The starting design is a nanobody that sits against a largely helical surface of holo-[acyl-carrier-protein] synthase from Betaproteobacteria, touching it with all three CDR loops.

Starting nanobody: EVQLVESGGGLVQAGESLRLSCAASGSISIFFTAGWYRQPPGKQREGVAAITIFGKTYYAESVKGRFAISKANAKNTVYLQMNSLRPEDTAVYYCKVNTLDGTYWGQGTQVTVSS

Target: MIVGIGTDVVVIARMRALYDRWGDRLVNRILGEQERQVFQARLGRGQAGLARAVSYLAKRFAAKEAVGKALGCGLSSPMSLHSLQVLNNAAGAPQAVAQKGLASYLSERGLVVHISVSDEQDLAQAFAIVESQPPLSSH

Predicted starting complex, target first:
């Protein structure tokens, strides 16, 4: 059963402006450890790498906002920018990976989070759904 | 060192409005998130409202439609407009600010709503 949905859009130029001002401090505040490794790998690929790294940053922020909306708490407990990492699976699809506190919150409530992220020129877009584990009865 | 100065609290009648302010002083980066929390007498501190870096806002269900959070980035200030106040809104109100450098709390301002 779907119990929440959320969407978010981030203007990539706004994220780029913040990155130009704050650099790695911004990145470290938004991204978890594994996400930072991906960001740095993209950044290291020259000028095209910078654009892709900033798009990655914008997409992860949008995804975390979308998940917060779908949960109904925004970026407040149990959500935070570090309570969730968005990591690609073996097929290359982004997956929402909850950390300790958020992971416990979801597990205790039988909740699963699904996401979709994309970008188009100027915008990073994210969509999230929260669904409950199948109950024995829908009542 | 960042210091948060809250103001705007006080005693009001039910149905009236108050506007709380939380001004950050000292050397500060940007507000990543900012919010207001409250601690009613004899109860645990609870979240009231929050605003994120790109202006998205969130509210506790008990205040939704009555309270509005906003920020003025140029002034490093966060506001809470509280309308249609009720006796159950009586609490010490705290601001909380997440910056690139850390998380900071204000000292609290008392809001008392008499019936």
């Amino acid at each position: 059963m779907i119990v929440g949905i959320g969407t978010d859009v981030v203007v990539i130029a706004r994220m780029r402006a913040l990155y130009d001002r704050w650099g790695d401090r911004l990145v470290n505040r938004i991204l978890g450890e594994q996400e930072r490794q991906v960001f740095q790998a993209r950044l290291g690929r020259g000028q095209a790498g910078l654009a892709r790294a900033v798009s990655y940053l914008a997409k992860r922020f949008a995804a975390k906002e979308a998940v917060g909306k779908a949960l109904g708490c925004g970026l407040s407990s149990p959500m935070s920018l570090h309570s969730l990492q968005v990591l690609n699976n073996a097929a290359g699809a982004p997956q929402a990976v909850a950390q300790k506190g958020l992971a416990s919150y979801l597990s205790e409530r039988g909740l699963v989070v699904h996401i979709s992220v994309s970008d188009e020129q100027d915008l990073a877009q994210a969509f999230a759904i929260v669904e409950s584990q199948p109950p024995l009865s829908s009542h | 060192e960042v210091q948060l100065v809250e103001s705007g609290g006080g005693l009001v009648q039910a149905g009236e409005s108050l506007r709380l302010s939380c001004a950050a002083s000292g050397s500060i980066s940007i507000f990543f998130t900012a919010g207001w929390y409250r601690q009613p007498p004899g109860k645990q501190r609870e979240g009231v409202a929050a605003i994120t870096i790109f202006g998205k806002t969130y509210y506790a269900e008990s205040v939704k439609g009555r309270f509005a959070i906003s920020k003025a980035n140029a002034k490093n200030t966060v506001y809470l407009q509280m309308n249609s106040l009720r006796p159950e809104d009586t609490a010490v109100y705290y601001c909380k600010v997440n910056t690139l450098d850390g998380t900071y709390w204000g000292q609290g301002t008392q809001v008392t709503v008499s019936s």

CDR1 rests on target Trp22 and nearby residues, CDR2 reaches target Leu18, Phe61 and Glu65, and CDR3 lies along target Arg25 and Arg29. Every structure and binding outcome here comes from calculation, not experiment. Residues are numbered sequentially along each chain, without an antibody scheme. All swaps are in the binder, and each mutant is made from and compared with the parent, the best design so far.

What does p.Lys56Ser do in CDR2, where the lysine sits close to target Lys69?

Result: Predicted affinity increases, and the mutant becomes the parent. Ser56 lightly touches target Asp8, Glu65 and Lys69. The gain probably comes from relieving repulsion between two positive charges.

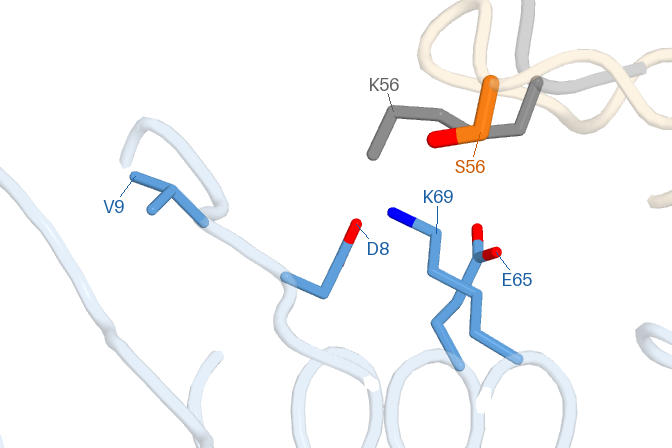
The p.Lys56Ser swap, old side chain gray and new orange, with target Asp8, Glu65 and Lys69 in blue. Each close-up shows one of several predicted models, with close polar atoms joined by dashes; the text follows the consensus of the predictions, so the two can differ.

Binder Tyr58 in CDR2 rests on target Gly74. How does p.Tyr58Phe fare?

Result: Predicted affinity is about unchanged, so the parent stays. Phe58 lies against target Cys73 and Gly74, and the hydroxyl seems dispensable.

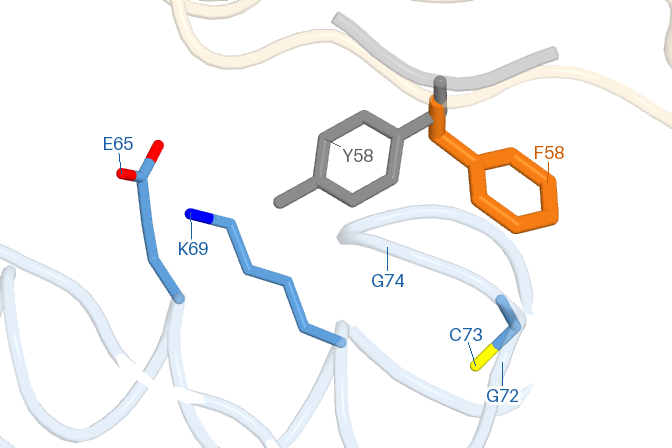
The p.Tyr58Phe swap beside target Gly72, Cys73 and Gly74.

What follows from combining p.Ser29Thr, p.Phe54Tyr, p.Ser56Thr and p.Asp101Leu? In the parent, Ser29 touches target Trp22, Phe54 nestles among target Val10, Arg14, Met15, Leu18 and Phe61, Ser56 grazes target Asp8, Glu65 and Lys69, and Asp101 pairs with target Arg25.

Result: The calculation strongly disfavors this mutant, and it is dropped. It cannot be placed reliably on the target, so no contact or single swap can be blamed.

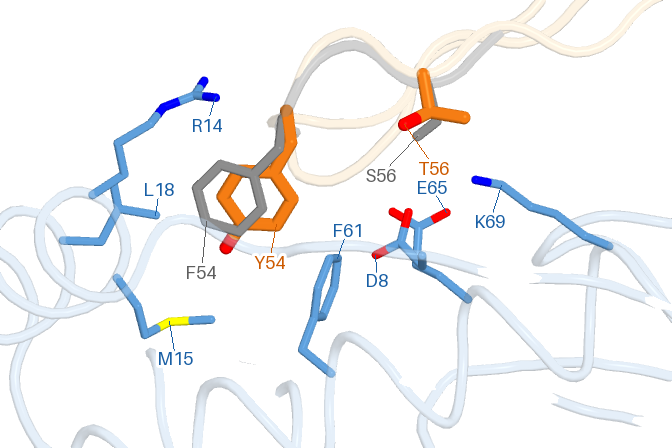
The p.Phe54Tyr and p.Ser56Thr swaps laid onto the parent's pose, near target Arg14, Phe61 and Glu65.

In CDR2, Ile53 contacts target Leu18 and Phe61, while Tyr58 meets target Gly74. What happens with p.Ile53Thr plus p.Tyr58Phe?

Result: The mutant is predicted to bind far worse, and the parent stays. Thr53 trades its hydrophobic contacts for a backbone hydrogen bond to target Arg14. Phe58 still meets target Gly74, and binder Tyr37 gains a hydrogen bond to target Ser76. Since p.Tyr58Phe alone is neutral, the likely cause is polar threonine facing a nonpolar patch.

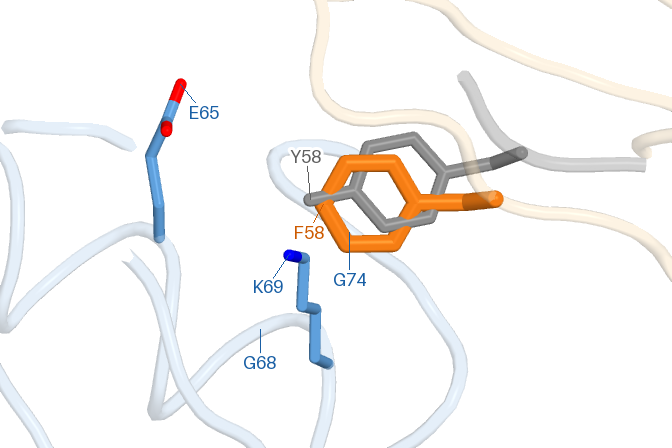
The p.Tyr58Phe swap with target Glu65, Lys69 and Gly74.

What is the effect of p.Thr99Asp in CDR3, where the threonine makes a backbone hydrogen bond to target Arg29?

Result: The calculation favors the swap, which is carried forward. Asp99 makes the same bond, so the contacts do not explain the gain. A negative charge may suit the neighborhood of target Arg25 and Arg29.

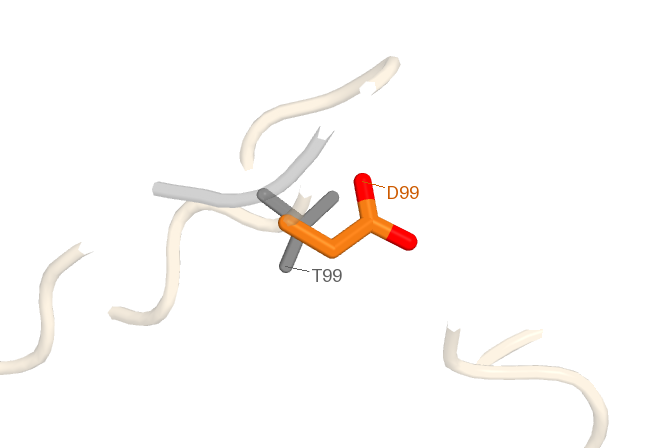
The p.Thr99Asp swap, with no target residue close enough to draw.

How do p.Phe32Leu and p.Thr33Val in CDR1 fare alongside p.Ile53Val and p.Gly55Asp in CDR2? Binder Phe32 contacts target Leu26, Arg29, Ile30, Phe61 and Leu81. Thr33 brushes target Leu75, Ile53 meets target Leu18 and Phe61, and Gly55 has no steady partner.

Result: This mutant is predicted to bind better and becomes the parent. Leu32 keeps target Arg29 and Leu81, and Val33 settles on target Leu75. Val53 keeps target Leu18 and adds a backbone hydrogen bond to target Arg14, with which Asp55 forms a salt bridge. Binder Thr52 and Tyr58 lose hydrogen bonds to target Glu65. The new charge pair and closer packing at position 33 plausibly help, but no swap is tested alone.

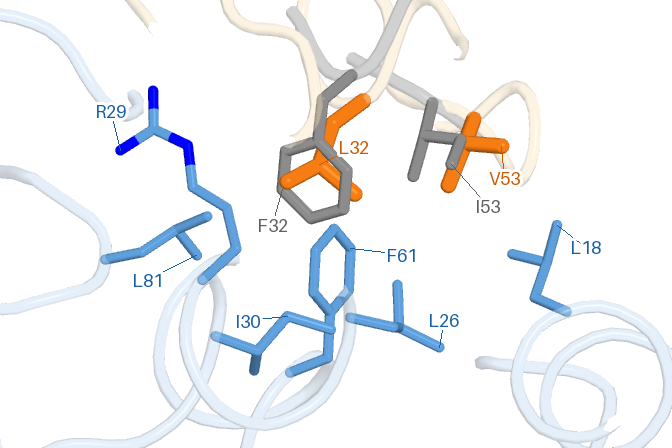
The p.Phe32Leu and p.Ile53Val swaps among target Leu18, Arg29, Phe61 and Leu81.

Binder Phe54 occupies the pocket around target Met15 and Phe61, with a backbone hydrogen bond to target Arg14. Gly102 in CDR3 makes one to target Arg29. What do p.Phe54Trp and p.Gly102Ser do together?

Result: Predicted affinity decreases sharply, and neither is kept. Trp54 touches the same pocket residues, but its backbone bond and the Asp55 salt bridge to target Arg14 disappear. Ser102 retains the bond to target Arg29, and binder Asn98 adds another. The larger ring may disturb CDR2, though the serine could contribute.

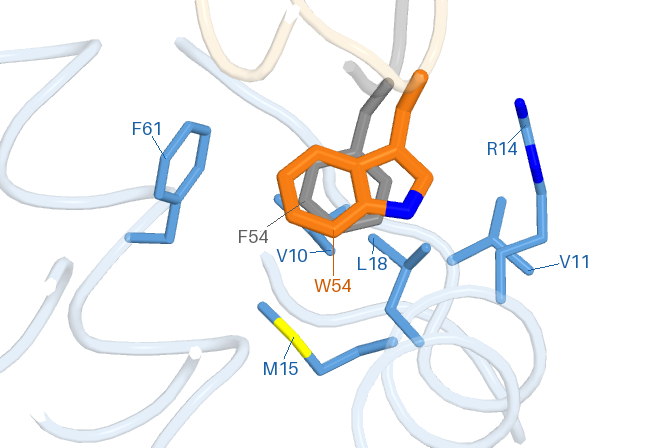
The p.Phe54Trp swap among target Val10, Arg14, Met15, Leu18 and Phe61.

Binder Ile30 in CDR1 leans on target Trp22. What comes of p.Ile30Leu?

Result: The calculation has no clear preference, and the parent stays. Leu30 leans on the same ring, which apparently accepts either aliphatic shape.

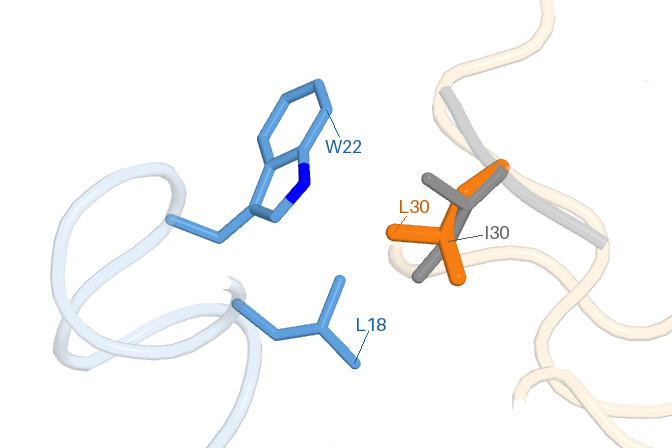
The p.Ile30Leu swap beside target Leu18 and Trp22.

What happens with p.Asp55Ile, p.Asn98Arg, p.Leu100Arg and p.Gly102Gln? The parent's Asp55 pairs with target Arg14, and its Leu100 lies against target Trp22, Leu26 and Arg29. Binder Asn98 grazes that last arginine, and Gly102 makes a backbone bond to it.

Result: The set is strongly disfavored by the calculation and discarded. No dependable pose emerges, so contacts cannot explain why. Removing an acid and adding arginines opposite an arginine-rich surface may cause repulsion.

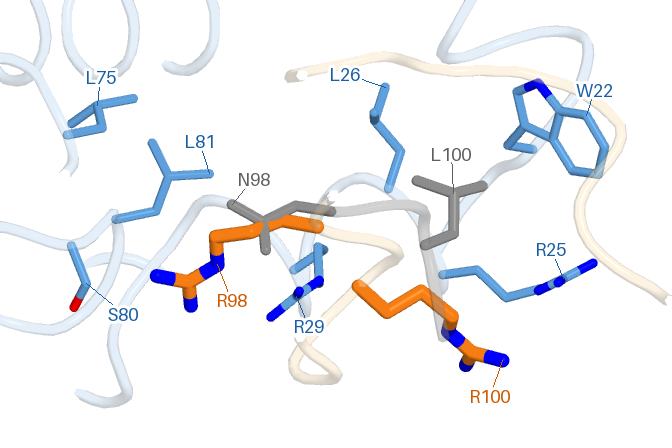
The p.Leu100Arg and p.Asn98Arg swaps laid onto the parent's pose, near target Trp22, Arg25 and Arg29.

How does p.Phe54Ile fare, replacing the CDR2 ring that contacts target Val10, Arg14, Met15, Leu18 and Phe61?

Result: It is predicted to bind worse, so Phe54 stays. Ile54 keeps target Val10 and Phe61 and the backbone bond to target Arg14, but loses target Met15 and Leu18. Nearby, binder Ser56 exchanges hydrogen bonds to target Asp8 and Lys69 for one to target Glu65. Isoleucine probably underfills the pocket.

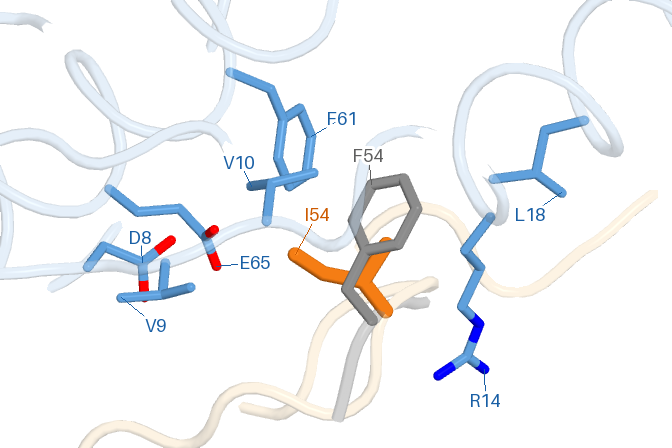
The p.Phe54Ile swap with target Val10, Arg14, Leu18 and Phe61.

Asp101 in CDR3 forms a salt bridge with target Arg25. What does p.Asp101Trp do?

Result: Predicted affinity holds roughly level, and the parent is retained. Trp101 lies against target Arg25, so packing may compensate for the lost charge pair.

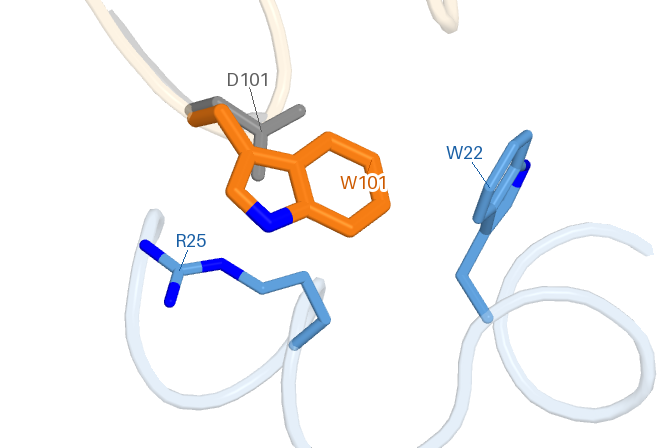
The p.Asp101Trp swap beside target Trp22 and Arg25.

What comes of p.Val53Gln, p.Ser56Lys, p.Asp101Glu and p.Gly102Glu together? In the parent, Val53 contacts target Arg14 and Leu18, Ser56 hydrogen-bonds to target Asp8 and Lys69, Asp101 pairs with target Arg25, and Gly102 bonds to target Arg29.

Result: Predicted affinity decreases greatly, and the parent stays. Gln53, Glu101 and Glu102 preserve their predecessors' contacts. Lys56 presses against target Asp8 and Glu65 without serine's hydrogen bonds, and binder Phe54 loses its backbone bond to target Arg14. Restoring positive charge near target Lys69 probably hurts, as the first mutant suggests, although the other swaps may share the cost.

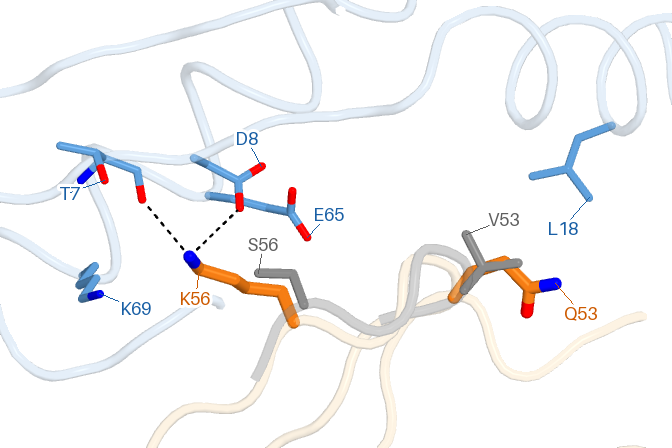
The p.Ser56Lys and p.Val53Gln swaps with target Asp8, Leu18, Glu65 and Lys69.

What is the effect of p.Thr57Leu, at a CDR2 position that grazes target Lys69?

Result: The mutant is predicted to bind about as well and is not adopted. Leu57 makes the same glancing contact, suggesting that this side chain contributes little.

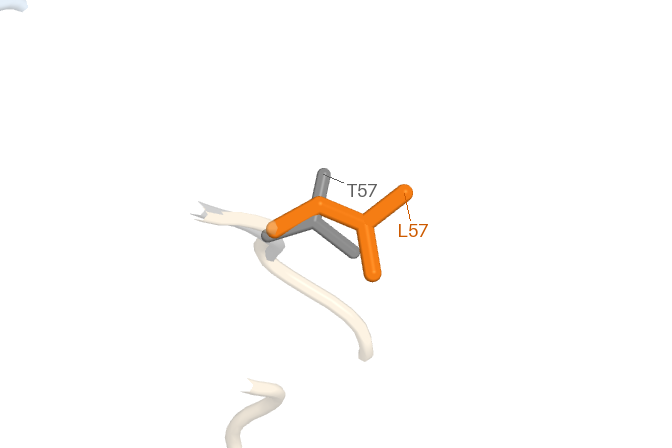
The p.Thr57Leu swap, with no target residue near enough to show.

Binder Tyr58 now covers target Gly72, Cys73 and Gly74, hydrogen-bonding to the backbone of the first, while Asn98 in CDR3 brushes target Arg29. How do p.Tyr58Ala and p.Asn98Glu fare?

Result: Predicted affinity increases, and both enter the parent. Ala58 only skims target Lys69, Cys73 and Gly74, and Glu98 lightly touches target Arg29 and Leu75. Elsewhere, binder Val33 gains contact with target Leu81, Tyr37 bonds to the backbone of target Ser77, and Thr52 bonds to target Glu65. A smaller residue may let the binder settle, or the acid may complement target Arg29, but the two effects are not separated.

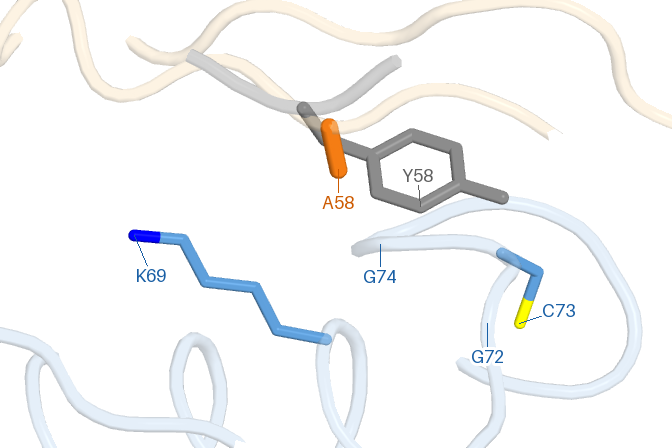
The p.Tyr58Ala swap beside target Lys69, Gly72, Cys73 and Gly74.

Leu32 in CDR1 rests on target Arg29 and Leu81. What follows from p.Leu32Ile?

Result: The calculation rates the two about equally, so Leu32 stays. Ile32 loosely touches target Leu26, Arg29, Phe61 and Leu81. Binder Glu98 gains a salt bridge with target Arg29, perhaps offsetting hydrogen bonds lost by binder Thr52 and Val53.

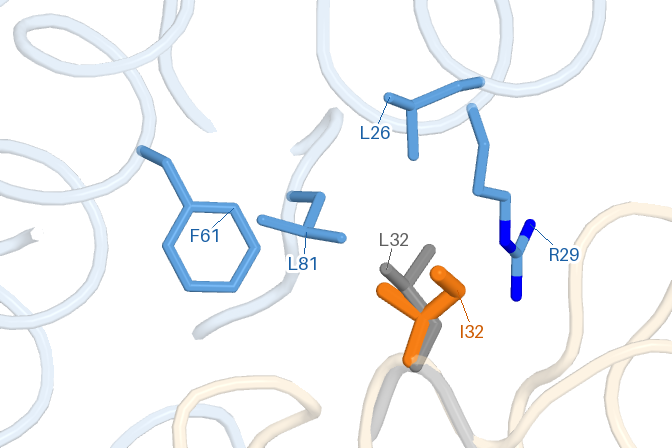
The p.Leu32Ile swap among target Leu26, Arg29, Phe61 and Leu81.

What do p.Asp55Leu, p.Ser56Glu, p.Thr57Asp and p.Leu100Ile do together? In the parent, Asp55 pairs with target Arg14, Ser56 hydrogen-bonds to target Asp8, Glu65 and Lys69, Thr57 grazes that lysine, and Leu100 contacts target Trp22, Arg25 and Leu26.

Result: The mutant is predicted to bind far worse and is dropped. It adopts a different pose, in which Leu55 and Asp57 lack steady partners, Glu56 pairs with target Arg25, and Ile100 moves to target Arg14, Met15, Leu18, Ile30 and Phe61. Disrupting the polar contacts of CDR2 may undo the original fit, though no swap is isolated.

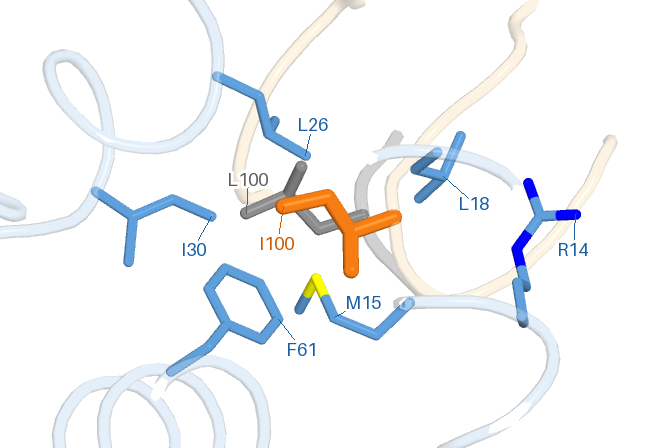
The p.Leu100Ile swap, with the parent laid onto the new pose, near target Met15, Leu18 and Phe61.

The best design carries p.Phe32Leu, p.Thr33Val, p.Ile53Val, p.Gly55Asp, p.Lys56Ser, p.Tyr58Ala, p.Asn98Glu and p.Thr99Asp. It has a confidently modelled interface and is predicted to bind far better than the start.

Final nanobody: EVQLVESGGGLVQAGESLRLSCAASGSISIFLVAGWYRQPPGKQREGVAAITVFDSTAYAESVKGRFAISKANAKNTVYLQMNSLRPEDTAVYYCKVEDLDGTYWGQGTQVTVSS

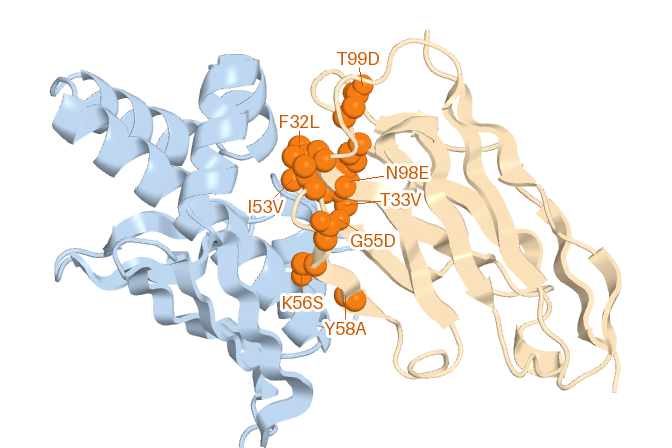
The final complex, target pale blue and binder pale orange, with side chains that differ from the start as orange spheres.

Against this target, the predictions favor a hydrophobic center in CDR2, with Phe54 in the pocket around target Met15 and Phe61 and an aliphatic residue at 53 against target Leu18. Around it, they favor small, polar Ser56 among target Asp8, Glu65 and Lys69, and acids near the target's arginines. Of those acids, binder Asp99 helps on its own, while Asp55 and Glu98 are supported only in combinations. Nonpolar binder residues at 30, 32, 33 and 100 cover target Trp22, Leu26, Leu75 and Leu81, and the CDR3 backbone holds target Arg29.

Binder positions 30, 32, 57, 58 and 101 tolerate the single swaps tried. The predictions argue against lysine at 56 and isoleucine at 54 and, less directly, against a larger ring at 54, a polar residue at 53, losing the acid at 55, or adding arginines to CDR3.